Researcher: Which surface of the target does this binder cover? The target is an Actinomycetes enzyme of the catechol 2,3-dioxygenase-like lactoylglutathione lyase family, and the design is a 63-residue minibinder.

Target sequence: MTSSLQAVVVDCRNPQAQAAFWAKVLGRTSVERNTDEYLVSDPARQATPLYFMKVPEPRVGKNRLHLDLVTEGALDDEVSRLMALGAHFVEVRQDPATLDNPDTWAVLEDPEGNVFCAASSSTVTGWA

Starting binder: DSEFLKFLNEANKEIKAMSKKDKKKLKKILKEEIKKSDGKEALALILIASIVERNLYIDDEQQ

Computed backbone of the complex, before any changes:
Amino acid sequence: MTSSLQAVVVDCRNPQAQAAFWAKVLGRTSVERNTDEYLVSDPARQATPLYFMKVPEPRVGKNRLHLDLVTEGALDDEVSRLMALGAHFVEVRQDPATLDNPDTWAVLEDPEGNVFCAASSSTVTGWA
Amino acid sequence: DSEFLKFLNEANKEIKAMSKKDKKKLKKILKEEIKKSDGKEALALILIASIVERNLYIDDEQQ
Repeated sequence: MTSSLQAVVVDCRNPQAQAAFWAKVLGRTSVERNTDEYLVSDPARQATPLYFMKVPEPRVGKNRLHLDLVTEGALDDEVSRLMALGAHFVEVRQDPATLDNPDTWAVLEDPEGNVFCAASSSTVTGWA
Repeated sequence: DSEFLKFLNEANKEIKAMSKKDKKKLKKILKEEIKKSDGKEALALILIASIVERNLYIDDEQQ
């Protein structure tokens, strides 16, 4: 008997705003559980939800976990979309050219400065 | 396209290296250029302006 991953919990200062951002990024809905807790989920797709929980302390340092997103569209269009939603651009990275299938991906921050990555299925080898 | 991401990458490097004073000057210039622009050019300028704003915020946070 083993555990299942129920959700990814993200501590934040403004759970409503963070949930609104991530709901738009992921094409999901945001559901208020109470004033301090918001869920971003897609039950029809059985995707692991994001759960945003208010904490009083500000973020210190880099987040030790980050979300890694992939889109079927062009990466340029996705980066533009994410920035228009409120993400901050950090950089574009690329694997060394010596790899057989070098990946290209963008590094961004969400509105509270949490680092995440975005890629296109045309620019990365997907995960199984 | 990949040229757009390369452009953003280089723009961010350049803006990051600018003084706070020059970033503020660039912000004012971008606001005026956005008013004169449309379509893809306006979008590119708006995204550059967001990079400038983020870097100014980081500068203030470190002061």

Modeller: It covers a target helix bearing L75, D76, V79, S80 and M83, and a neighbouring strand running from H88 to V92, with R59 and E109 nearby. The binder meets this surface with its opening loop and helices 1 and 3. Every structure and binding effect here is computed, not measured. Each round compares one substitution with the current lead, the best design so far.

Researcher: Should L5Y be avoided in the binder?

Modeller: Yes, predicted binding drops sharply. L5, in helix 1, rests against the target's L75, D76, V79 and V92. With tyrosine, the binder has no reliable placement. This largely nonpolar patch probably cannot accommodate a bulky ring tipped with a hydroxyl. Leucine stays.

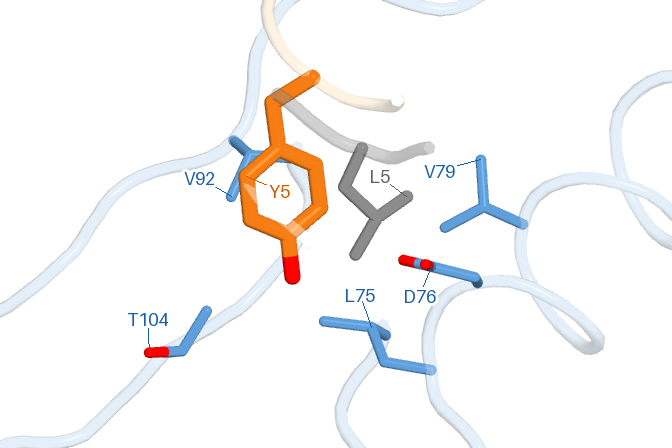
L5Y, with the old side chain in gray, the new one in orange, and target L75, D76, V79, V92 and T104 in blue. Throughout, dashed lines are the polar contacts of just the one model drawn; the text goes by what most predictions agree on, which may be fewer bonds.

Researcher: Quick check on L8Y: gain, loss, or wash?

Modeller: A large predicted loss, so L8 stays too. It sits a turn further along helix 1, against target F89, and the tyrosine variant finds no convincing binding position. Aromatic rings can pack well together, but there may be too little room here.

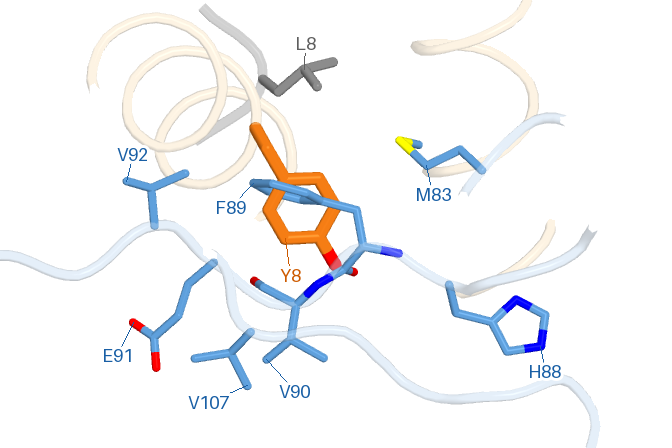
L8Y laid onto the earlier pose, near target M83, F89 and V90.

Researcher: Characterise the effect of D1L on binding.

Modeller: Favourable: modelled binding improves, and this becomes the current lead. At the binder's tip, D1 made a backbone hydrogen bond to target D76 but also put negative charge near that acid. Leucine instead packs against target V92, while binder S2 gains a hydrogen bond to D76. Less repulsion and new nonpolar contact may both contribute.

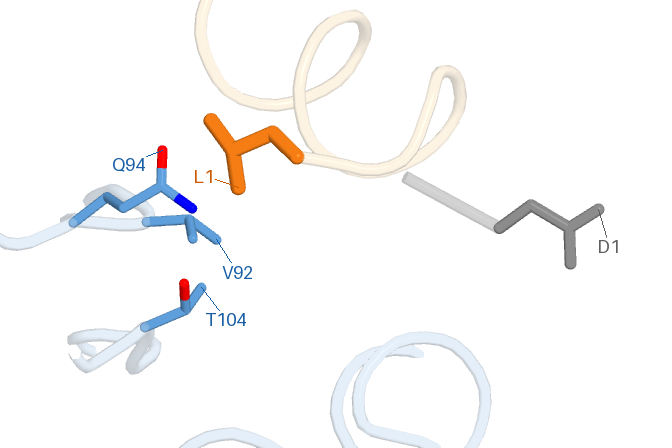
D1L, with the old binder laid onto the new pose, near target V92, Q94 and T104.

Researcher: Does S50N improve recognition of the target?

Modeller: No, recognition is predicted to worsen. S50, in helix 3, only grazes target M83. Asparagine packs against M83 and hydrogen-bonds to the backbone of target A87, while binder R54 is no longer near the like charge of target R59. These changes look helpful and leave the loss unexplained. Serine stays.

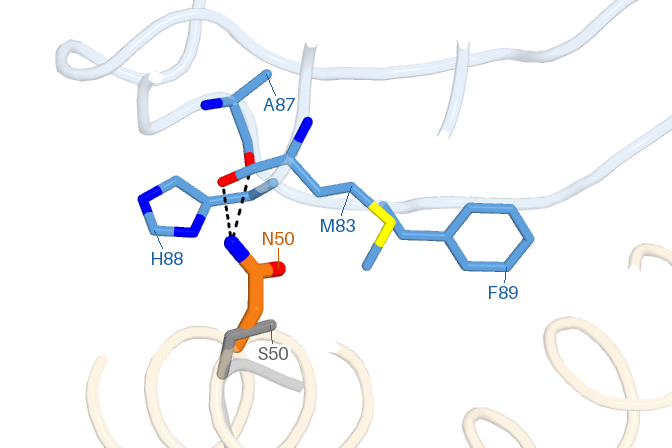
S50N beside target M83, A87, H88 and F89.

Researcher: I'm thinking about L5K. Worth it?

Modeller: Probably not; binding is predicted to fall steeply. Leucine's packing against target L75, D76, V79 and V92 gives way to an uncertain binding arrangement. Although D76 offers an opposite charge, burying lysine's charge among the other residues is likely to be costly. The current lead stands.

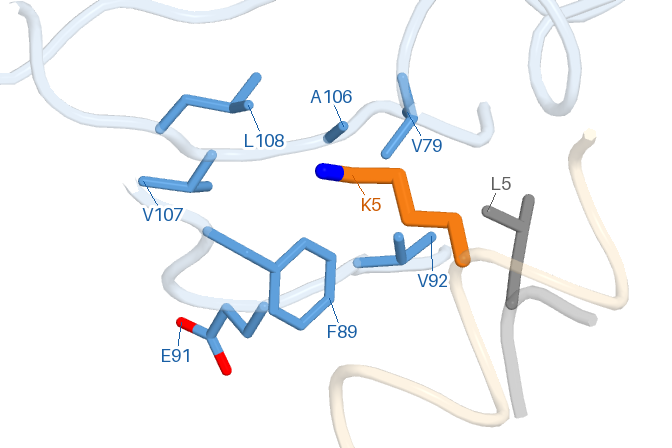
L5K laid onto the earlier pose, near target V79, F89, E91 and V92.

Researcher: Should N9L be avoided?

Modeller: Yes, computed binding drops heavily. N9, in helix 1, touches target V92 and hydrogen-bonds to its backbone. Leucine's side chain cannot make that bond, and no dependable complex emerges. I infer that this part of the strand needs a polar partner. N9 is retained.

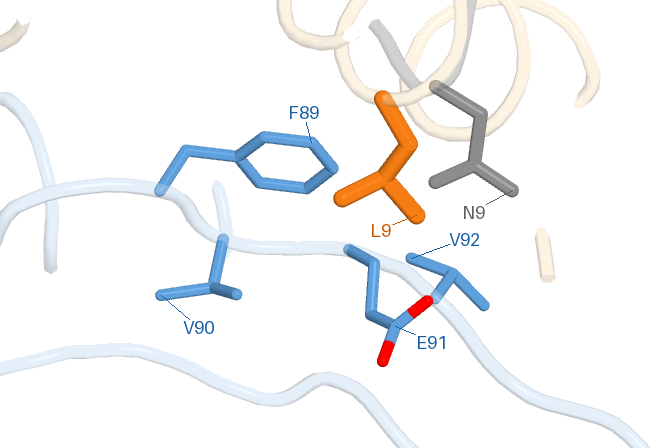
N9L laid onto the earlier pose, beside target F89, V90, E91 and V92.

Researcher: And F4M: gain, loss, or wash?

Modeller: A predicted loss, so F4 remains. Both side chains reach target D76 from helix 1, but with methionine, binder S2 loses its hydrogen bond to D76 and binder I51 loses contact with target M83. The rigid ring may seat the binder better than a flexible chain does.

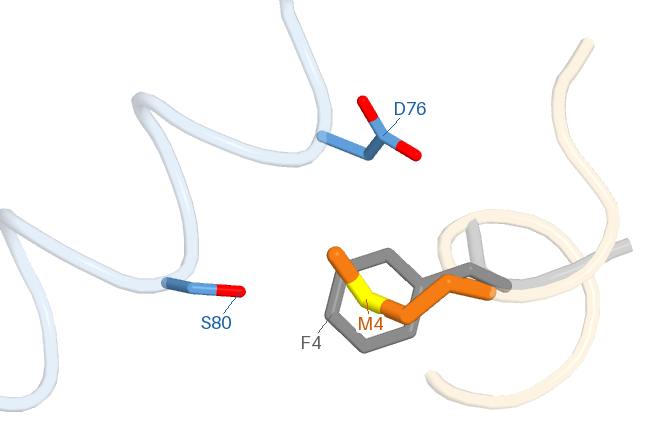
F4M beside target D76 and S80.

Researcher: How would you characterise L8V?

Modeller: Strongly unfavourable in the prediction, and it is dropped. Valine keeps leucine's contact with target F89 and adds M83. Binder F4 and R54 also gain packing, though L5 loses target D76. The contacts don't account for so large a fall. Valine is shorter and branches next to the backbone, which generally suits helices less well and might matter here.

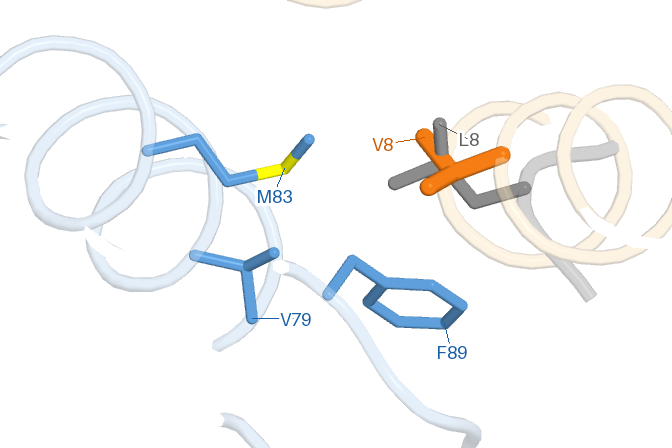
L8V beside target V79, M83 and F89.

Researcher: Does F4R confer better recognition?

Modeller: No, modelled recognition worsens. Arginine keeps the packing against target D76, hydrogen-bonds to its backbone and to target S80, and forms a salt bridge with target D77. Such bonds compete with water and need not bring a net gain. As with methionine, giving up the rigid ring may be the cost. F4 stays.

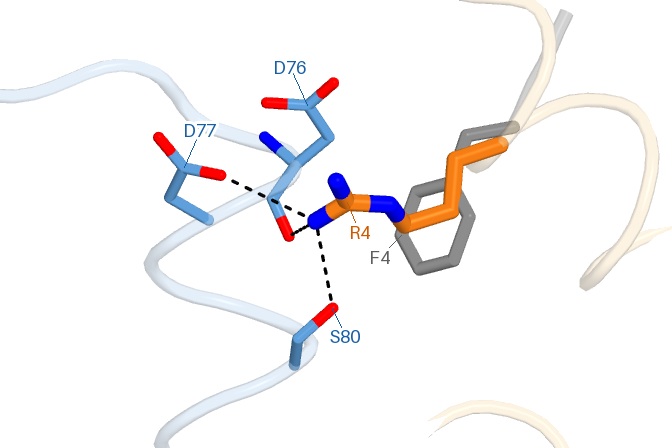
F4R beside target D76, D77 and S80.

Researcher: Is N9Q worth making?

Modeller: Probably, yes. A gain in binding is predicted, and it joins D1L in the current lead. Glutamine keeps the hydrogen bond to the backbone of target V92, though not the packing there. Elsewhere, binder F4 reaches target V79, L8 reaches target M83, and S50 bonds to the backbone of target A87. Binder L5 loses target D76, and R54 is no longer near target R59. The longer amide may let the binder settle better while preserving its bond to the strand.

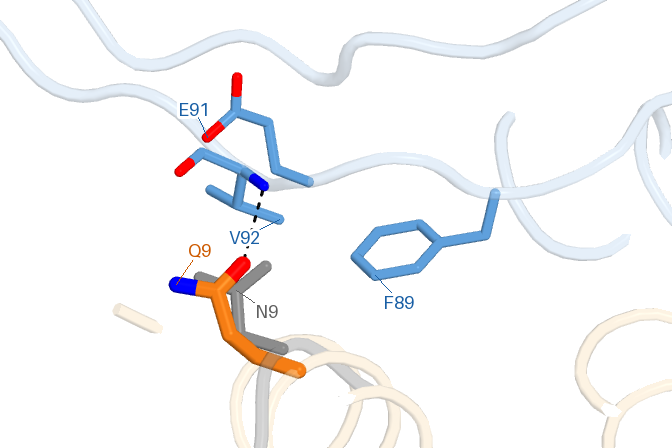
N9Q beside target F89, E91 and V92.

Researcher: On this new lead, should S50N be avoided?

Modeller: Yes, binding is expected to drop. Serine now bonds to the backbone of target A87 itself. Asparagine keeps that bond, packs against target M83 and H88, and hydrogen-bonds to H88. Its extra bulk may cost more than those contacts return, so serine is kept.

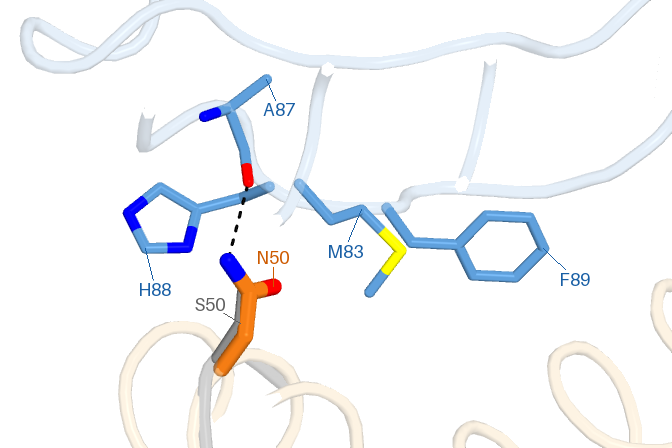
S50N with target M83, A87, H88 and F89.

Researcher: Quick check on Y57R: gain, loss, or wash?

Modeller: A predicted gain, carried into the current lead. Y57, in helix 3, only brushed target R59. Arginine forms a salt bridge with target E109, although it also brings positive charge near R59. The attraction presumably outweighs the repulsion.

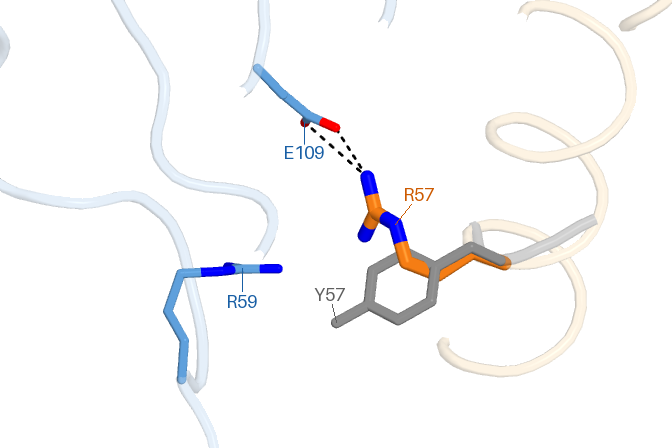
Y57R beside target R59 and E109.

Researcher: Characterise the effect of Q9L.

Modeller: Unfavourable: predicted binding suffers badly. In the current lead, Q9 both touches target V92 and bonds to its backbone. With leucine, the binder again cannot be placed with confidence, which suggests that nonpolar contact cannot replace the hydrogen bond. Q9 stays.

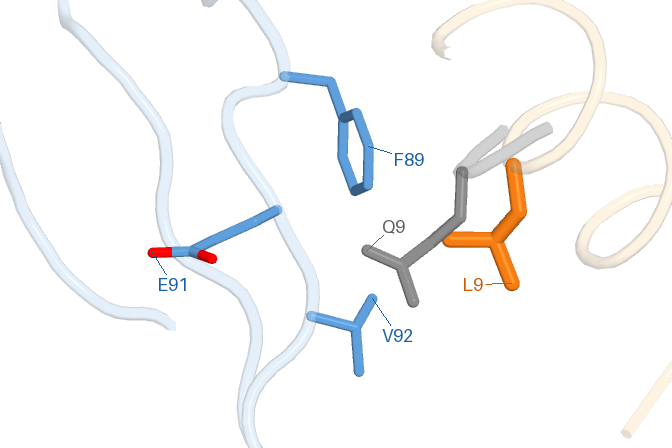
Q9L laid onto the earlier pose, beside target F89, E91 and V92.

Researcher: Does R54E improve recognition?

Modeller: No, computed recognition is far worse. From helix 3, R54 lies against target H88, V90 and E109 and forms a salt bridge with E109. Glutamate touches and hydrogen-bonds to H88, but faces E109 with a like charge. Binder S50 also loses its bonds to target A87 and H88. The charge reversal probably drives the loss, despite new packing by binder Q9 and I51. R54 is kept.

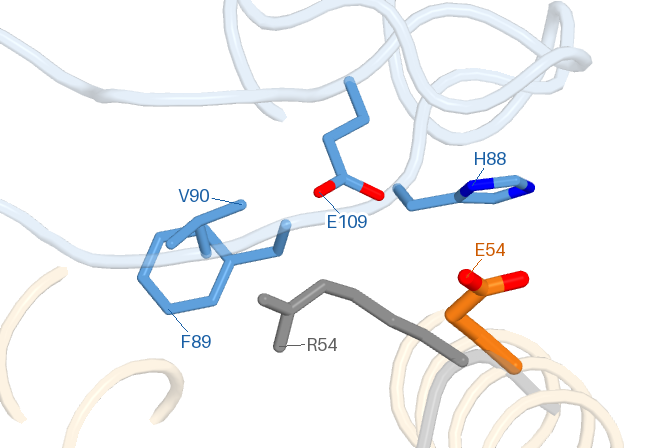
R54E beside target H88, F89, V90 and E109.

Researcher: What about Q9N? Worth it?

Modeller: Probably not; binding is predicted to fall. The restored asparagine touches target F89 but loses glutamine's packing and backbone bond at target V92. Asparagine made that bond in earlier rounds, so glutamine's extra reach may simply suit this arrangement better. The current lead holds.

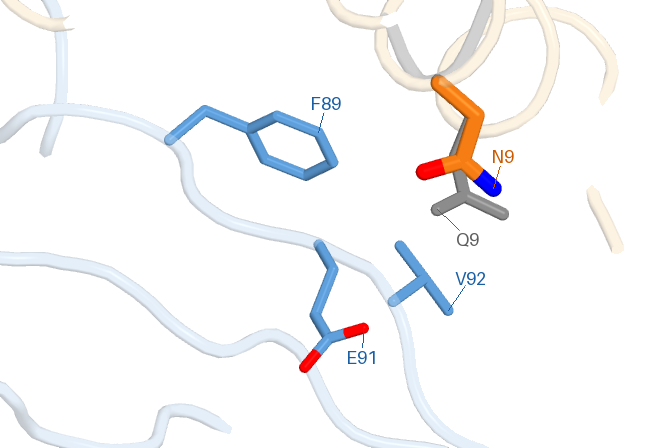
Q9N beside target F89, E91 and V92.

Researcher: Should E14I be avoided?

Modeller: Not necessarily; it's about neutral in the prediction. Neither side chain at this helix 1 position makes lasting contact with the target, which probably explains the tolerance. Binder N12 loses its packing against target F89 with little apparent effect. The substitution is not carried forward.

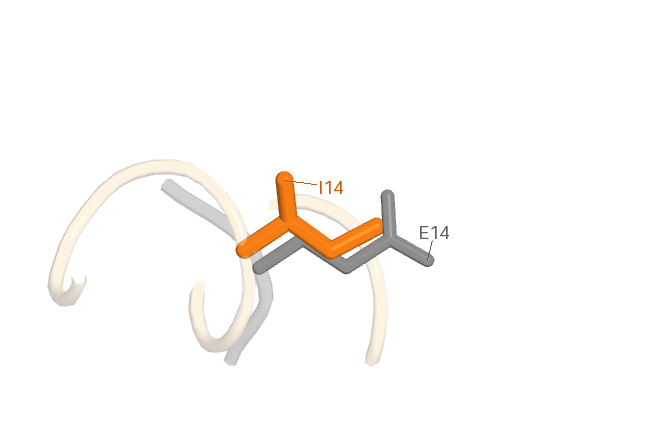
E14I, with no target residue close enough to be drawn.

Researcher: Is R57Q a gain, a loss, or a wash?

Modeller: A predicted loss. Glutamine gives up the salt bridge to target E109 and only skims target H88. Binder Q9 and I51 gain packing, but L8 loses target M83, S50 loses backbone bonds with target A87 and H88, and R54 comes near target R59. This supports a role for positive charge at position 57, and arginine stays.

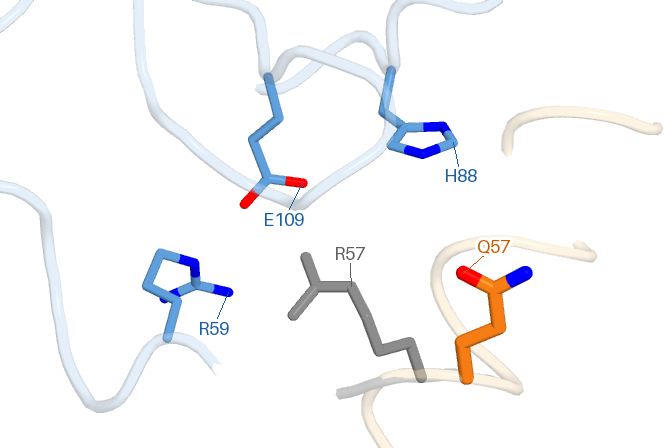
R57Q beside target R59, H88 and E109.

Researcher: How would you characterise S50T?

Modeller: Unfavourable: modelled binding suffers. Serine now hydrogen-bonds with target H88 as well as the A87 backbone. Threonine also has a hydroxyl, yet makes only glancing contact with those residues and target M83. Binder E53 loses its packing against H88, while Q9 gains target E91. The added methyl group may spoil a close fit, so serine remains.

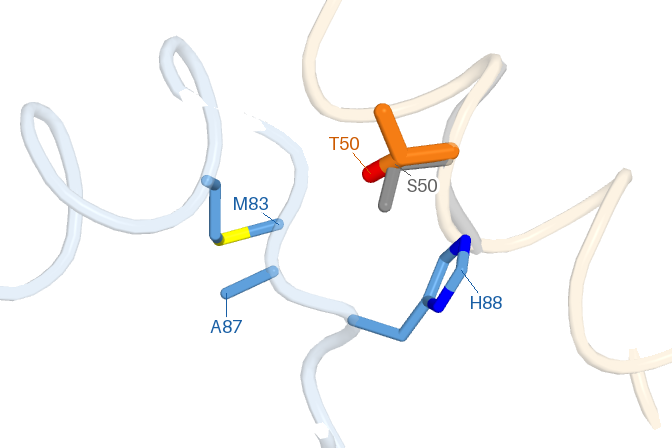
S50T beside target M83, A87 and H88.

Researcher: With R57 in place, does S50N improve recognition?

Modeller: No, recognition is predicted to worsen, and serine is kept. Asparagine bonds to the backbones of target M83, A87 and F89 and packs against M83 and H88. The backbone bond to H88 survives, but serine's other bond to it is lost, as is binder E53's packing there. Across these rounds, a small side chain seems to fit best, however attractive asparagine's contacts look.

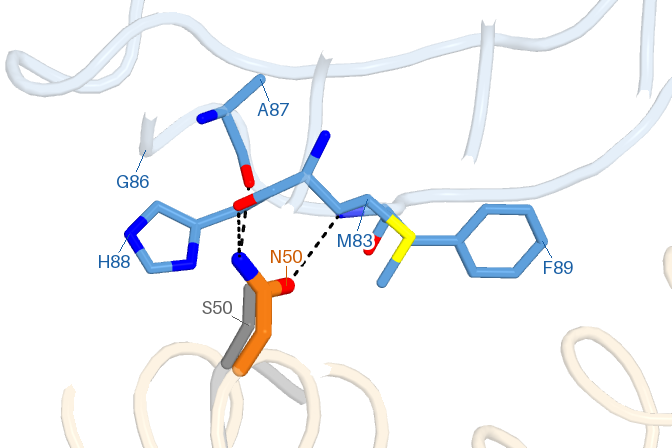
S50N beside target M83, G86, A87, H88 and F89.

Researcher: Which design comes out best overall?

Modeller: The one carrying D1L, N9Q and Y57R. It is predicted to bind far better than the starting design, and its interface is modelled with confidence.

Final binder: LSEFLKFLQEANKEIKAMSKKDKKKLKKILKEEIKKSDGKEALALILIASIVERNLRIDDEQQ

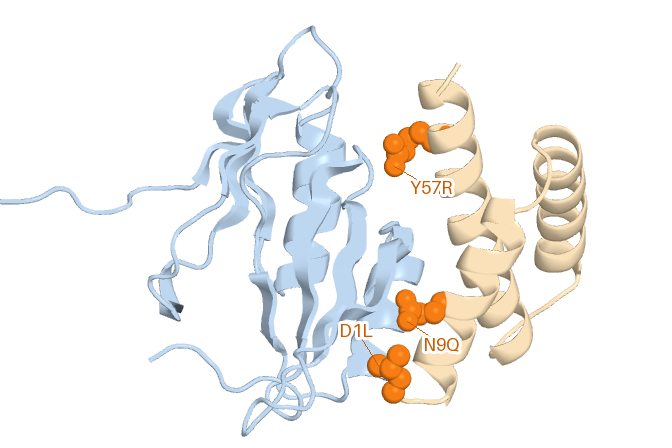
The final complex, with the target in pale blue, the binder in pale orange, and the side chains from D1L, N9Q and Y57R as orange spheres.

Researcher: So what does this target want from a binder?

Modeller: The predictions favour a nonpolar centre of the right shape. That means binder L5 against target L75, V79 and V92, binder L8 against target M83 and F89, and the ring of binder F4 over target D76, V79 and S80. At the binder's tip, they prefer leucine against target V92 to an acid near D76.

Along the target strand, they favour well-placed hydrogen bonds: glutamine at binder position 9 for the V92 backbone, and a small serine at 50 for A87 and H88. Target E109 is best met by arginines at binder positions 54 and 57. Binder N12 also bonds to the backbone of target V90, L47 covers target M83, and E61 pairs with target R59, though no round tests those positions.

The predictions argue against tyrosine or lysine at binder position 5, tyrosine or valine at 8, leucine at 9 and an acid at 54, all of which cost heavily. They also disfavour methionine or arginine at 4, asparagine or threonine at 50, and removing the charge at 57, even where the substitution brings new contacts.